# A helical minibinder against a phage head-tail adapter protein

The starting design was a 74-residue minibinder that laid its second and third helices against a phage head-tail adapter protein from Bacteroidota. No one measured binding here, and every structure and outcome below came from computational prediction.

Target sequence: MRAGLLTDTISFYSISNTKSSSGAIIKNKTLVINSRCQVLKNTGKNGVLNSEEFNSNLLEVKVRYNPIINETLIVLLRGKTYKIENIFLNKKDNSYSISLKKVDE

Starting design: SAALYRELYAVTRELQYLLDRLEATGGGSPILRRVIRHNIATGQRLVARRSPDDEDEAEDMIMTLRQLRDTVLQ

Predicted complex (target, then binder):
């Protein structure tokens, strides 16, 4: 994977639940890894190819392969939080292509 | 660069010391200990190789390890 194409920083977090003394569920985030990434242009508009318009709710990114990255992690990218929809291993350059969906607050 | 890998080596060692203490005392969460252990292993491999081709990954690992250290020390 060519390093010069990795222009953004992406952070992966693990989410765990604990209970407070009152029994409420507390979600805890633990940093797993920071990585540089390439944000891939979404070529479809409303799921159709060859659109210049970008839907920030859905992103695809490319990162270096790291086995600690899995579908259960939450992603912070460009100040926004995403869940992982799919991870595809690109064996030719040993990278992951990750499909991200923005998490509504 | 040699300075980059010296820094990665230093922070990796620092985290190894902290991890050893956490494991001895049962401190932190199981997830935190696992994440630290994995990233230390990555840091060690990058230092051993010391490749110019890995320098962006080494920079990212320094940032990761520093944030994990800060989490442990708070």
């Amino acid at each position: 994977m060519r390093a010069g194409l990795l222009t953004d920083t992406i952070s992966f977090y693990s989410i765990s639940n604990t209970k407070s003394s009152s029994g409420a569920i507390i979600k805890n985030k633990t940093l797993v890894i920071n990585s540089r990434c390439q944000v891939l242009k979404n070529t479809g508009k409303n799921g159709v190819l060859n659109s210049e318009e970008f839907n920030s709710n859905l992103l695809e990114v490319k990162v270096r392969y790291n086995p600690i990255i899995n579908e259960t992690l939450i992603v912070l990218l460009r100040g926004k939080t995403y869940k992982i929809e799919n991870i595809f291993l690109n064996k030719k350059d040993n990278s992951y292509s990750i499909s991200l969906k923005k998490v509504d607050e | 660069s040699a300075a980059l890998y010296r820094e990665l080596y230093a922070v990796t060692r620092e985290l190894q010391y902290l991890l050893d203490r956490l494991e001895a005392t049962g401190g932190g969460s199981p997830i935190l200990r696992r994440v630290i252990r994995h990233n230390i292993a990555t840091g060690q491999r990058l230092v051993a190789r010391r490749s110019p081709d890995d320098e962006d990954e080494a920079e990212d690992m320094i940032m990761t390890l520093r944030q994990l250290r800060d989490t442990v020390l708070q």

The binder sat mainly along the target's strand residues T30 to R36. On helix 2, I31 and L32 packed against target T30, V35 rested on target V32, and N39 hydrogen-bonded to that valine's backbone. Binder H38 reached a target loop, bonding to N66 and leaning on I68.

Helix 3 began with an acidic cluster, D56, E57, E59 and D60, facing target R36 and R64. Further along, binder M63, T64 and Q67 met target L31, I33 and N34.

## The acidic cluster and the target's strand

The first candidate, D56→P + E57→H, underperformed the starting design in silico. Binder D56 had formed a salt bridge with target R64 and touched target A3, while E57 lay against the same arginine. The model could not place the variant reliably, so its contacts were unknown. Removing negative charge beside an arginine was a plausible cause, as was proline's constraint on the backbone.

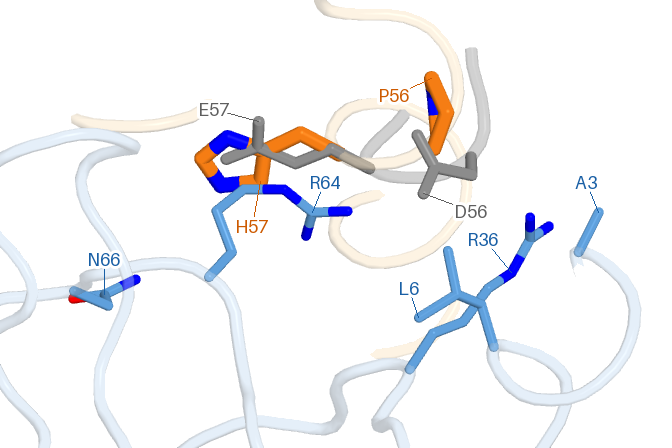
D56→P + E57→H near target A3, R36 and R64, with old side chains in gray, new ones in orange and target residues in blue. Here and below, any dashes link polar atoms that lie close in one sampled model; some don't hold up in repeat predictions, and the text doesn't count them.

M63→W was expected to hurt badly. The binder's methionine had rested against target N34, and with tryptophan no dependable binding position emerged. Methionine can bend to fit a surface, whereas the broad, rigid indole ring may have found no room there.

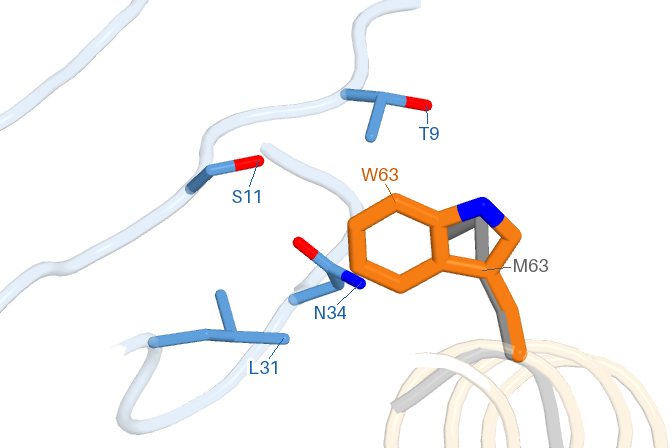
M63→W near target L31 and N34, with the variant laid onto the earlier design's pose.

With N39→H + E57→N, the design underperformed in silico. These substitutions replaced the binder amide that bonded to the backbone of target V32 and removed a charge beside target R64. The resulting pose was uncertain. Backbone hydrogen bonds demand precise geometry, which histidine may not have matched, but either change could have been responsible.

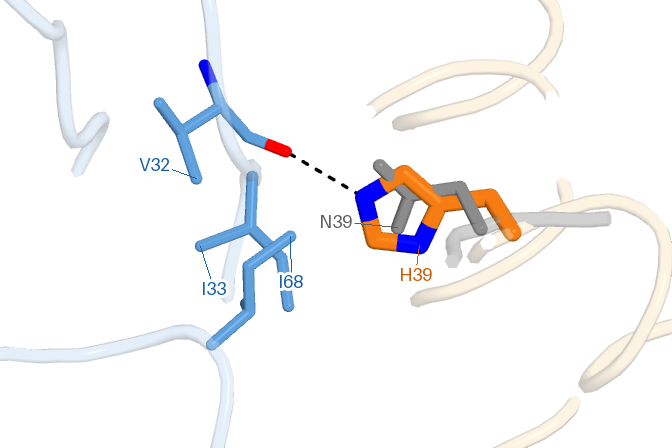
N39→H near target V32, I33 and I68.

Q67→R underperformed by a wide margin in silico. Binder Q67 had lain against target L31 and hydrogen-bonded to target N34, while the arginine variant had no trustworthy placement. Glutamine can both donate and accept hydrogen bonds. Arginine's side chain only donates, and its extra length and charge may also have suited the site poorly.

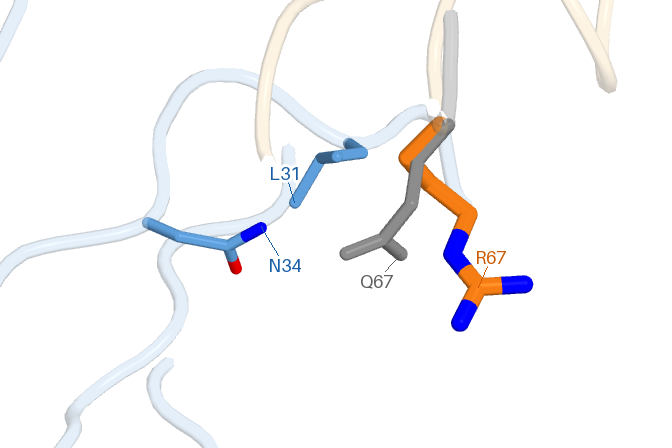
Q67→R near target L31 and N34, with the variant laid onto the earlier design's pose.

The pair E57→G + M61→Y was also expected to hurt severely. Binder E57 had rested on target R64, M61 had only grazed target I33, and the new complex was too uncertain to interpret. Glycine removes the charge and tends to destabilize helices, while tyrosine adds a bulky ring. Both were reasonable suspects.

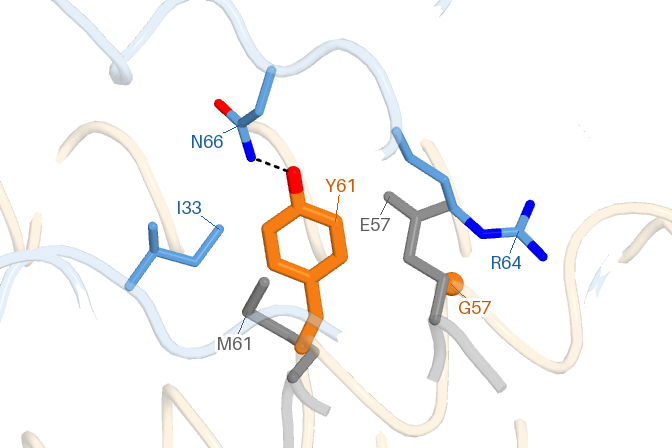
E57→G + M61→Y near target I33, R64 and N66.

I31→V + D60→L made little difference in silico. Binder V31 lost the packing on target T30 and merely brushed target S14. Binder L60 lay against target S35 and R36, but gave up the aspartate's salt bridges to R36 and R64 and its bond to the R36 backbone.

Binder D56 also lost its salt bridge, while binder T64 gained a hydrogen bond to target N34. That bond and the leucine's packing may have offset the losses, a reminder that a well-connected residue can still be replaceable. Neither substitution was kept.

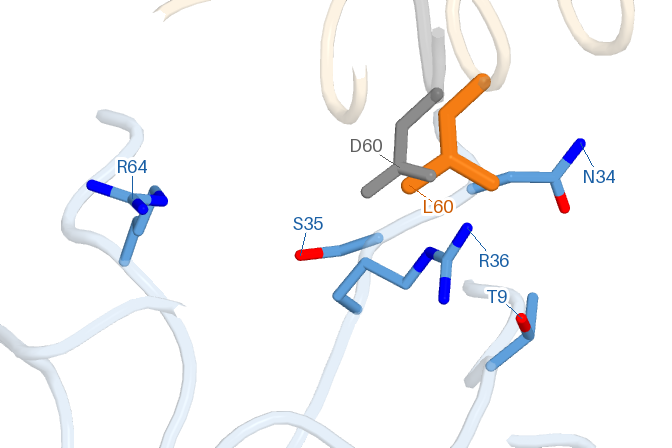
D60→L near target S35, R36 and R64.

For N39→M + D56→E, the outcome was a steep underperformance in silico, with no settled pose. Methionine could not reproduce the side-chain hydrogen bond from binder N39 to the backbone of target V32. Glutamate kept the charge that had paired with target R64, but on a longer arm. Either might have mattered, and the starting design remained the best design so far.

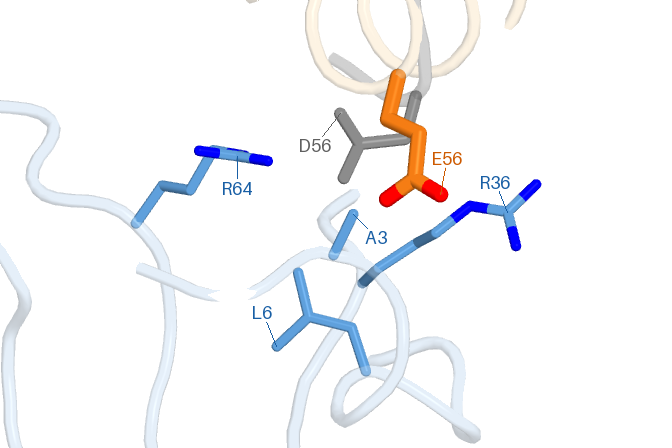
D56→E near target A3, R36 and R64.

## The middle and far end of helix 3

M61→I outperformed the starting design in silico and was carried forward. Like the methionine, the binder's isoleucine made only glancing contact with target I33, so the contacts did not explain the gain. A compact, less flexible hydrophobic side chain may have fitted better at this edge of the interface.

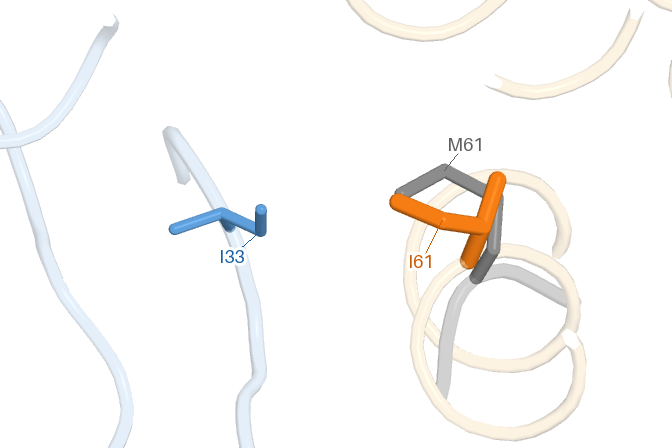
M61→I beside target I33.

M63→W, tried on this new background, fell far short of the best design so far in silico. Once again, replacing the methionine that lay on target N34 left the binder without a reliable placement. The repeat supported the idea that the ring fitted poorly here.

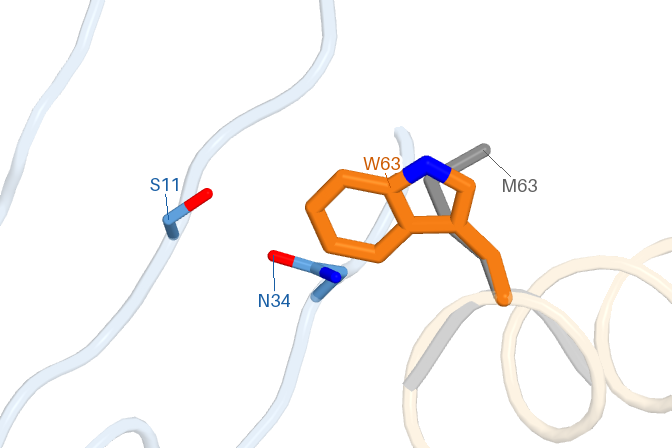
M63→W near target S11 and N34, with the variant laid onto the earlier design's pose.

Combining M63→W + L68→Q was expected to hurt greatly. Binder M63 and L68 had packed on target N34 and L31, respectively, and the variant's position could not be established. Because the tryptophan alone had caused a large setback, this candidate revealed little about the glutamine.

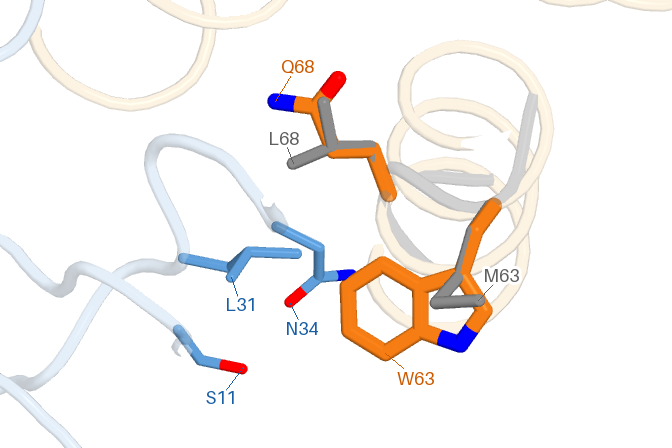
M63→W + L68→Q near target L31 and N34, with the variant laid onto the earlier design's pose.

Q44→R + L68→Q was expected to help, and both substitutions entered the best design so far. Binder position 44, on helix 2, had no lasting contact with the target before or after. At binder position 68, packing against target L31 gave way to a hydrogen bond with its backbone. An exposed strand backbone offers polar groups that glutamine can satisfy and leucine cannot.

Binder V35 also gained packing on target I68, and binder D56 on target A3. The glutamine seemed the likelier contributor, although this pair could not establish that.

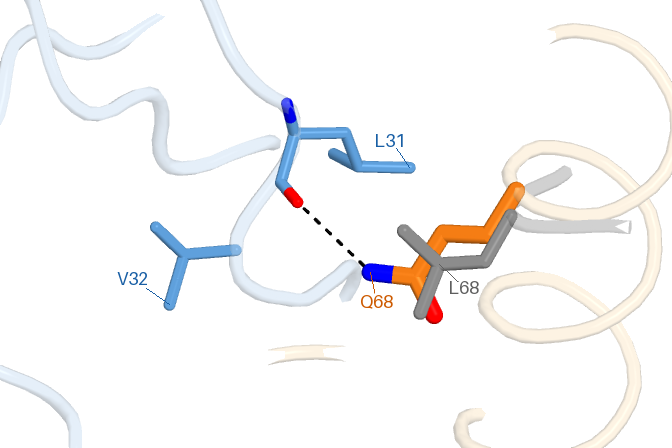
L68→Q beside target L31 and V32.

I40→V + R44→Q performed about as well in silico as the best design so far and was not adopted. Neither helix 2 position engaged the target steadily in either form. Elsewhere, binder Q67 gained a hydrogen bond to target Y13, and binder D56 slipped off target A3. Restoring Q44 at no apparent cost pointed further toward Q68 as the source of the earlier gain, unless V40 had masked a loss.

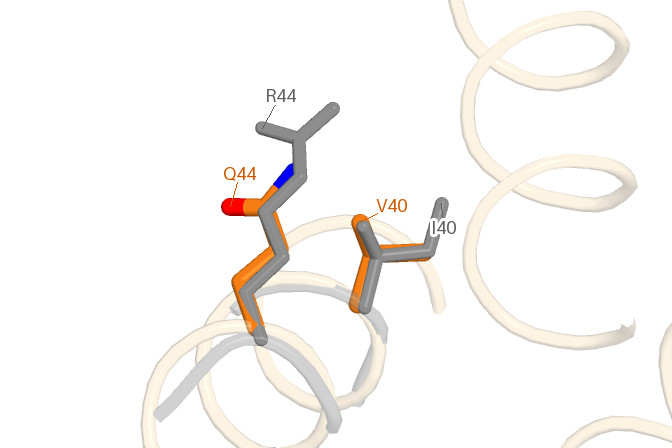
I40→V + R44→Q, with no target residue close enough to be drawn.

I61→F sharply underperformed in silico. In the best design so far, binder I61 had come to rest against target I33, but the phenylalanine variant yielded no credible pose. Since phenylalanine is also hydrophobic, size or shape was the likelier problem. The earlier tyrosine candidate fitted that reading, though it had carried another substitution.

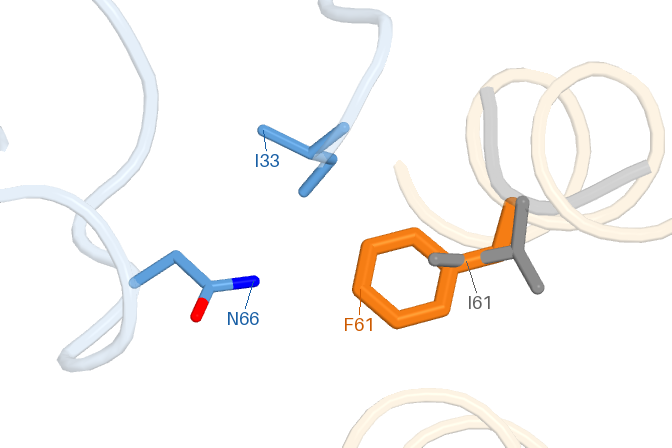
I61→F near target I33 and N66.

## Helix 2 and the binder's periphery

A10→R was expected neither to help nor to hurt, and the alanine stayed. This helix 1 position made no sustained target contact with either side chain, so the added charge probably had nothing on the target to attract or repel.

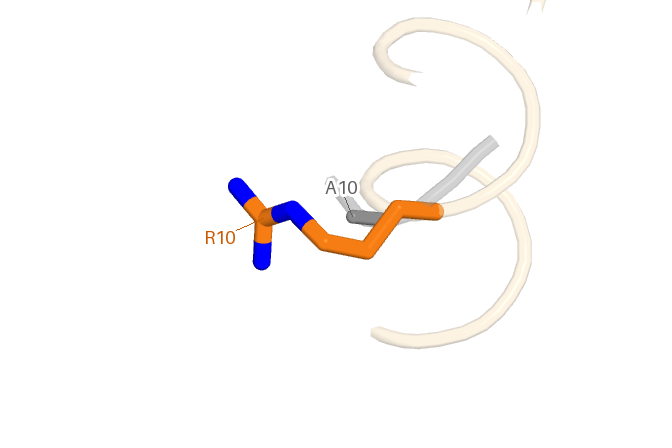
A10→R, with no target residue close enough to be drawn.

The candidate H38→S + Q68→I underperformed heavily in silico. Binder H38 had packed on P67 and I68 in the target's loop, whereas the small serine scarcely reached I68. The binder's new isoleucine could not keep the glutamine's bond to the backbone of target L31 and only skimmed that residue. Binder V35 also lost contact with target I68. The interface had apparently loosened in separate places, and neither substitution could be singled out.

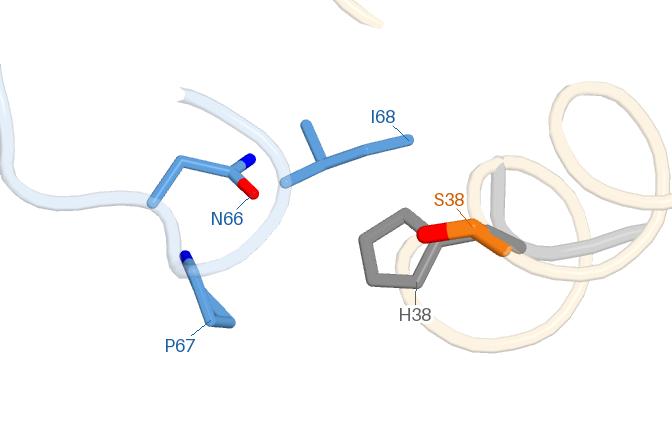
H38→S near target N66, P67 and I68.

L15→M + V35→A outperformed the best design so far in silico, and both were retained. Binder position 15, on helix 1, had no regular target contact in either form. Binder A35 kept the valine's packing on target V32 but lost that on target I68.

Meanwhile, binder T64 gained a hydrogen bond to target N34, and binder Q68 added one to the backbone of target V32. The smaller alanine may have let the helices settle against the strand, though M15 could have contributed through the binder's own fold.

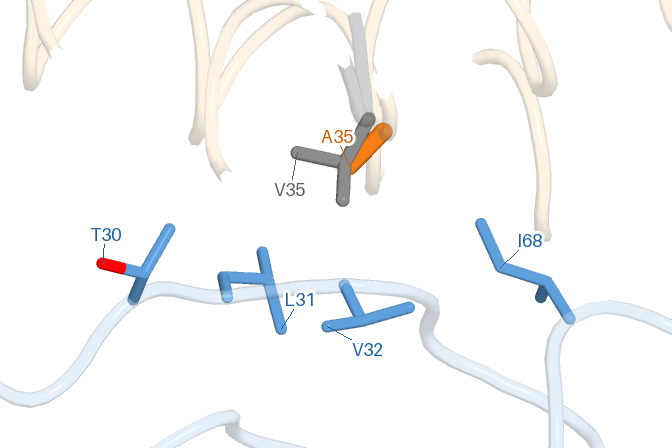
V35→A near target V32 and I68.

L32→F + E57→Q was expected to hurt considerably. Binder F32 still packed on target T30, and binder Q57 on target R64, but binder T64 lost a hydrogen bond to target N34. Those modest changes did not fully explain the drop. The larger ring may have shifted the fit, or the neutral glutamine may have weakened the predicted attraction to the arginine.

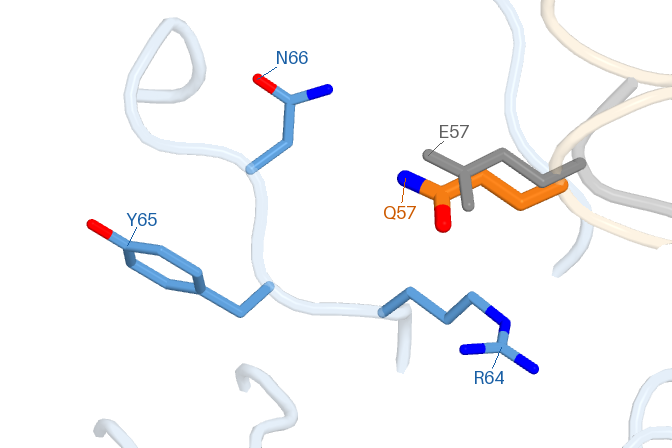
E57→Q near target R64, Y65 and N66.

## What this target wants from a binder

The best design overall carried L15→M + V35→A + Q44→R + M61→I + L68→Q. It far outperformed the starting design in silico, and its interface was predicted with confidence.

Final design: SAALYRELYAVTREMQYLLDRLEATGGGSPILRRAIRHNIATGRRLVARRSPDDEDEAEDIIMTLRQQRDTVLQ

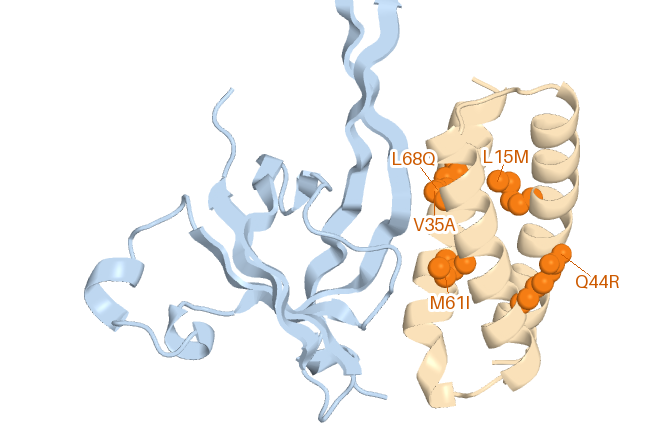
The whole final complex, with the target in pale blue, the binder in pale orange and side chains that differ from the start as orange spheres.

The predictions favored polar side chains that could hydrogen-bond along the target's strand. Binder N39 and Q68 reached the backbone at target L31 and V32, while binder T64 and Q67 engaged target N34. Aliphatic packing surrounded these bonds, with binder I31 and L32 on target T30, a small A35 on target V32, and a flexible M63 on target N34. Isoleucine was preferred at binder position 61, and H38 covered the target's loop from N66 to I68.

Opposite target R36 and R64, the predictions favored keeping the binder's acidic cluster. Every candidate that replaced E57 underperformed, though always with another substitution present. D60 was more negotiable, since leucine was tolerated there alongside I31→V.

The clearest things to avoid, each tested alone, were tryptophan at binder position 63, phenylalanine at 61 and arginine at 67. Overall, the predictions favored modestly sized side chains close to the strand, with amides placed to meet its exposed backbone.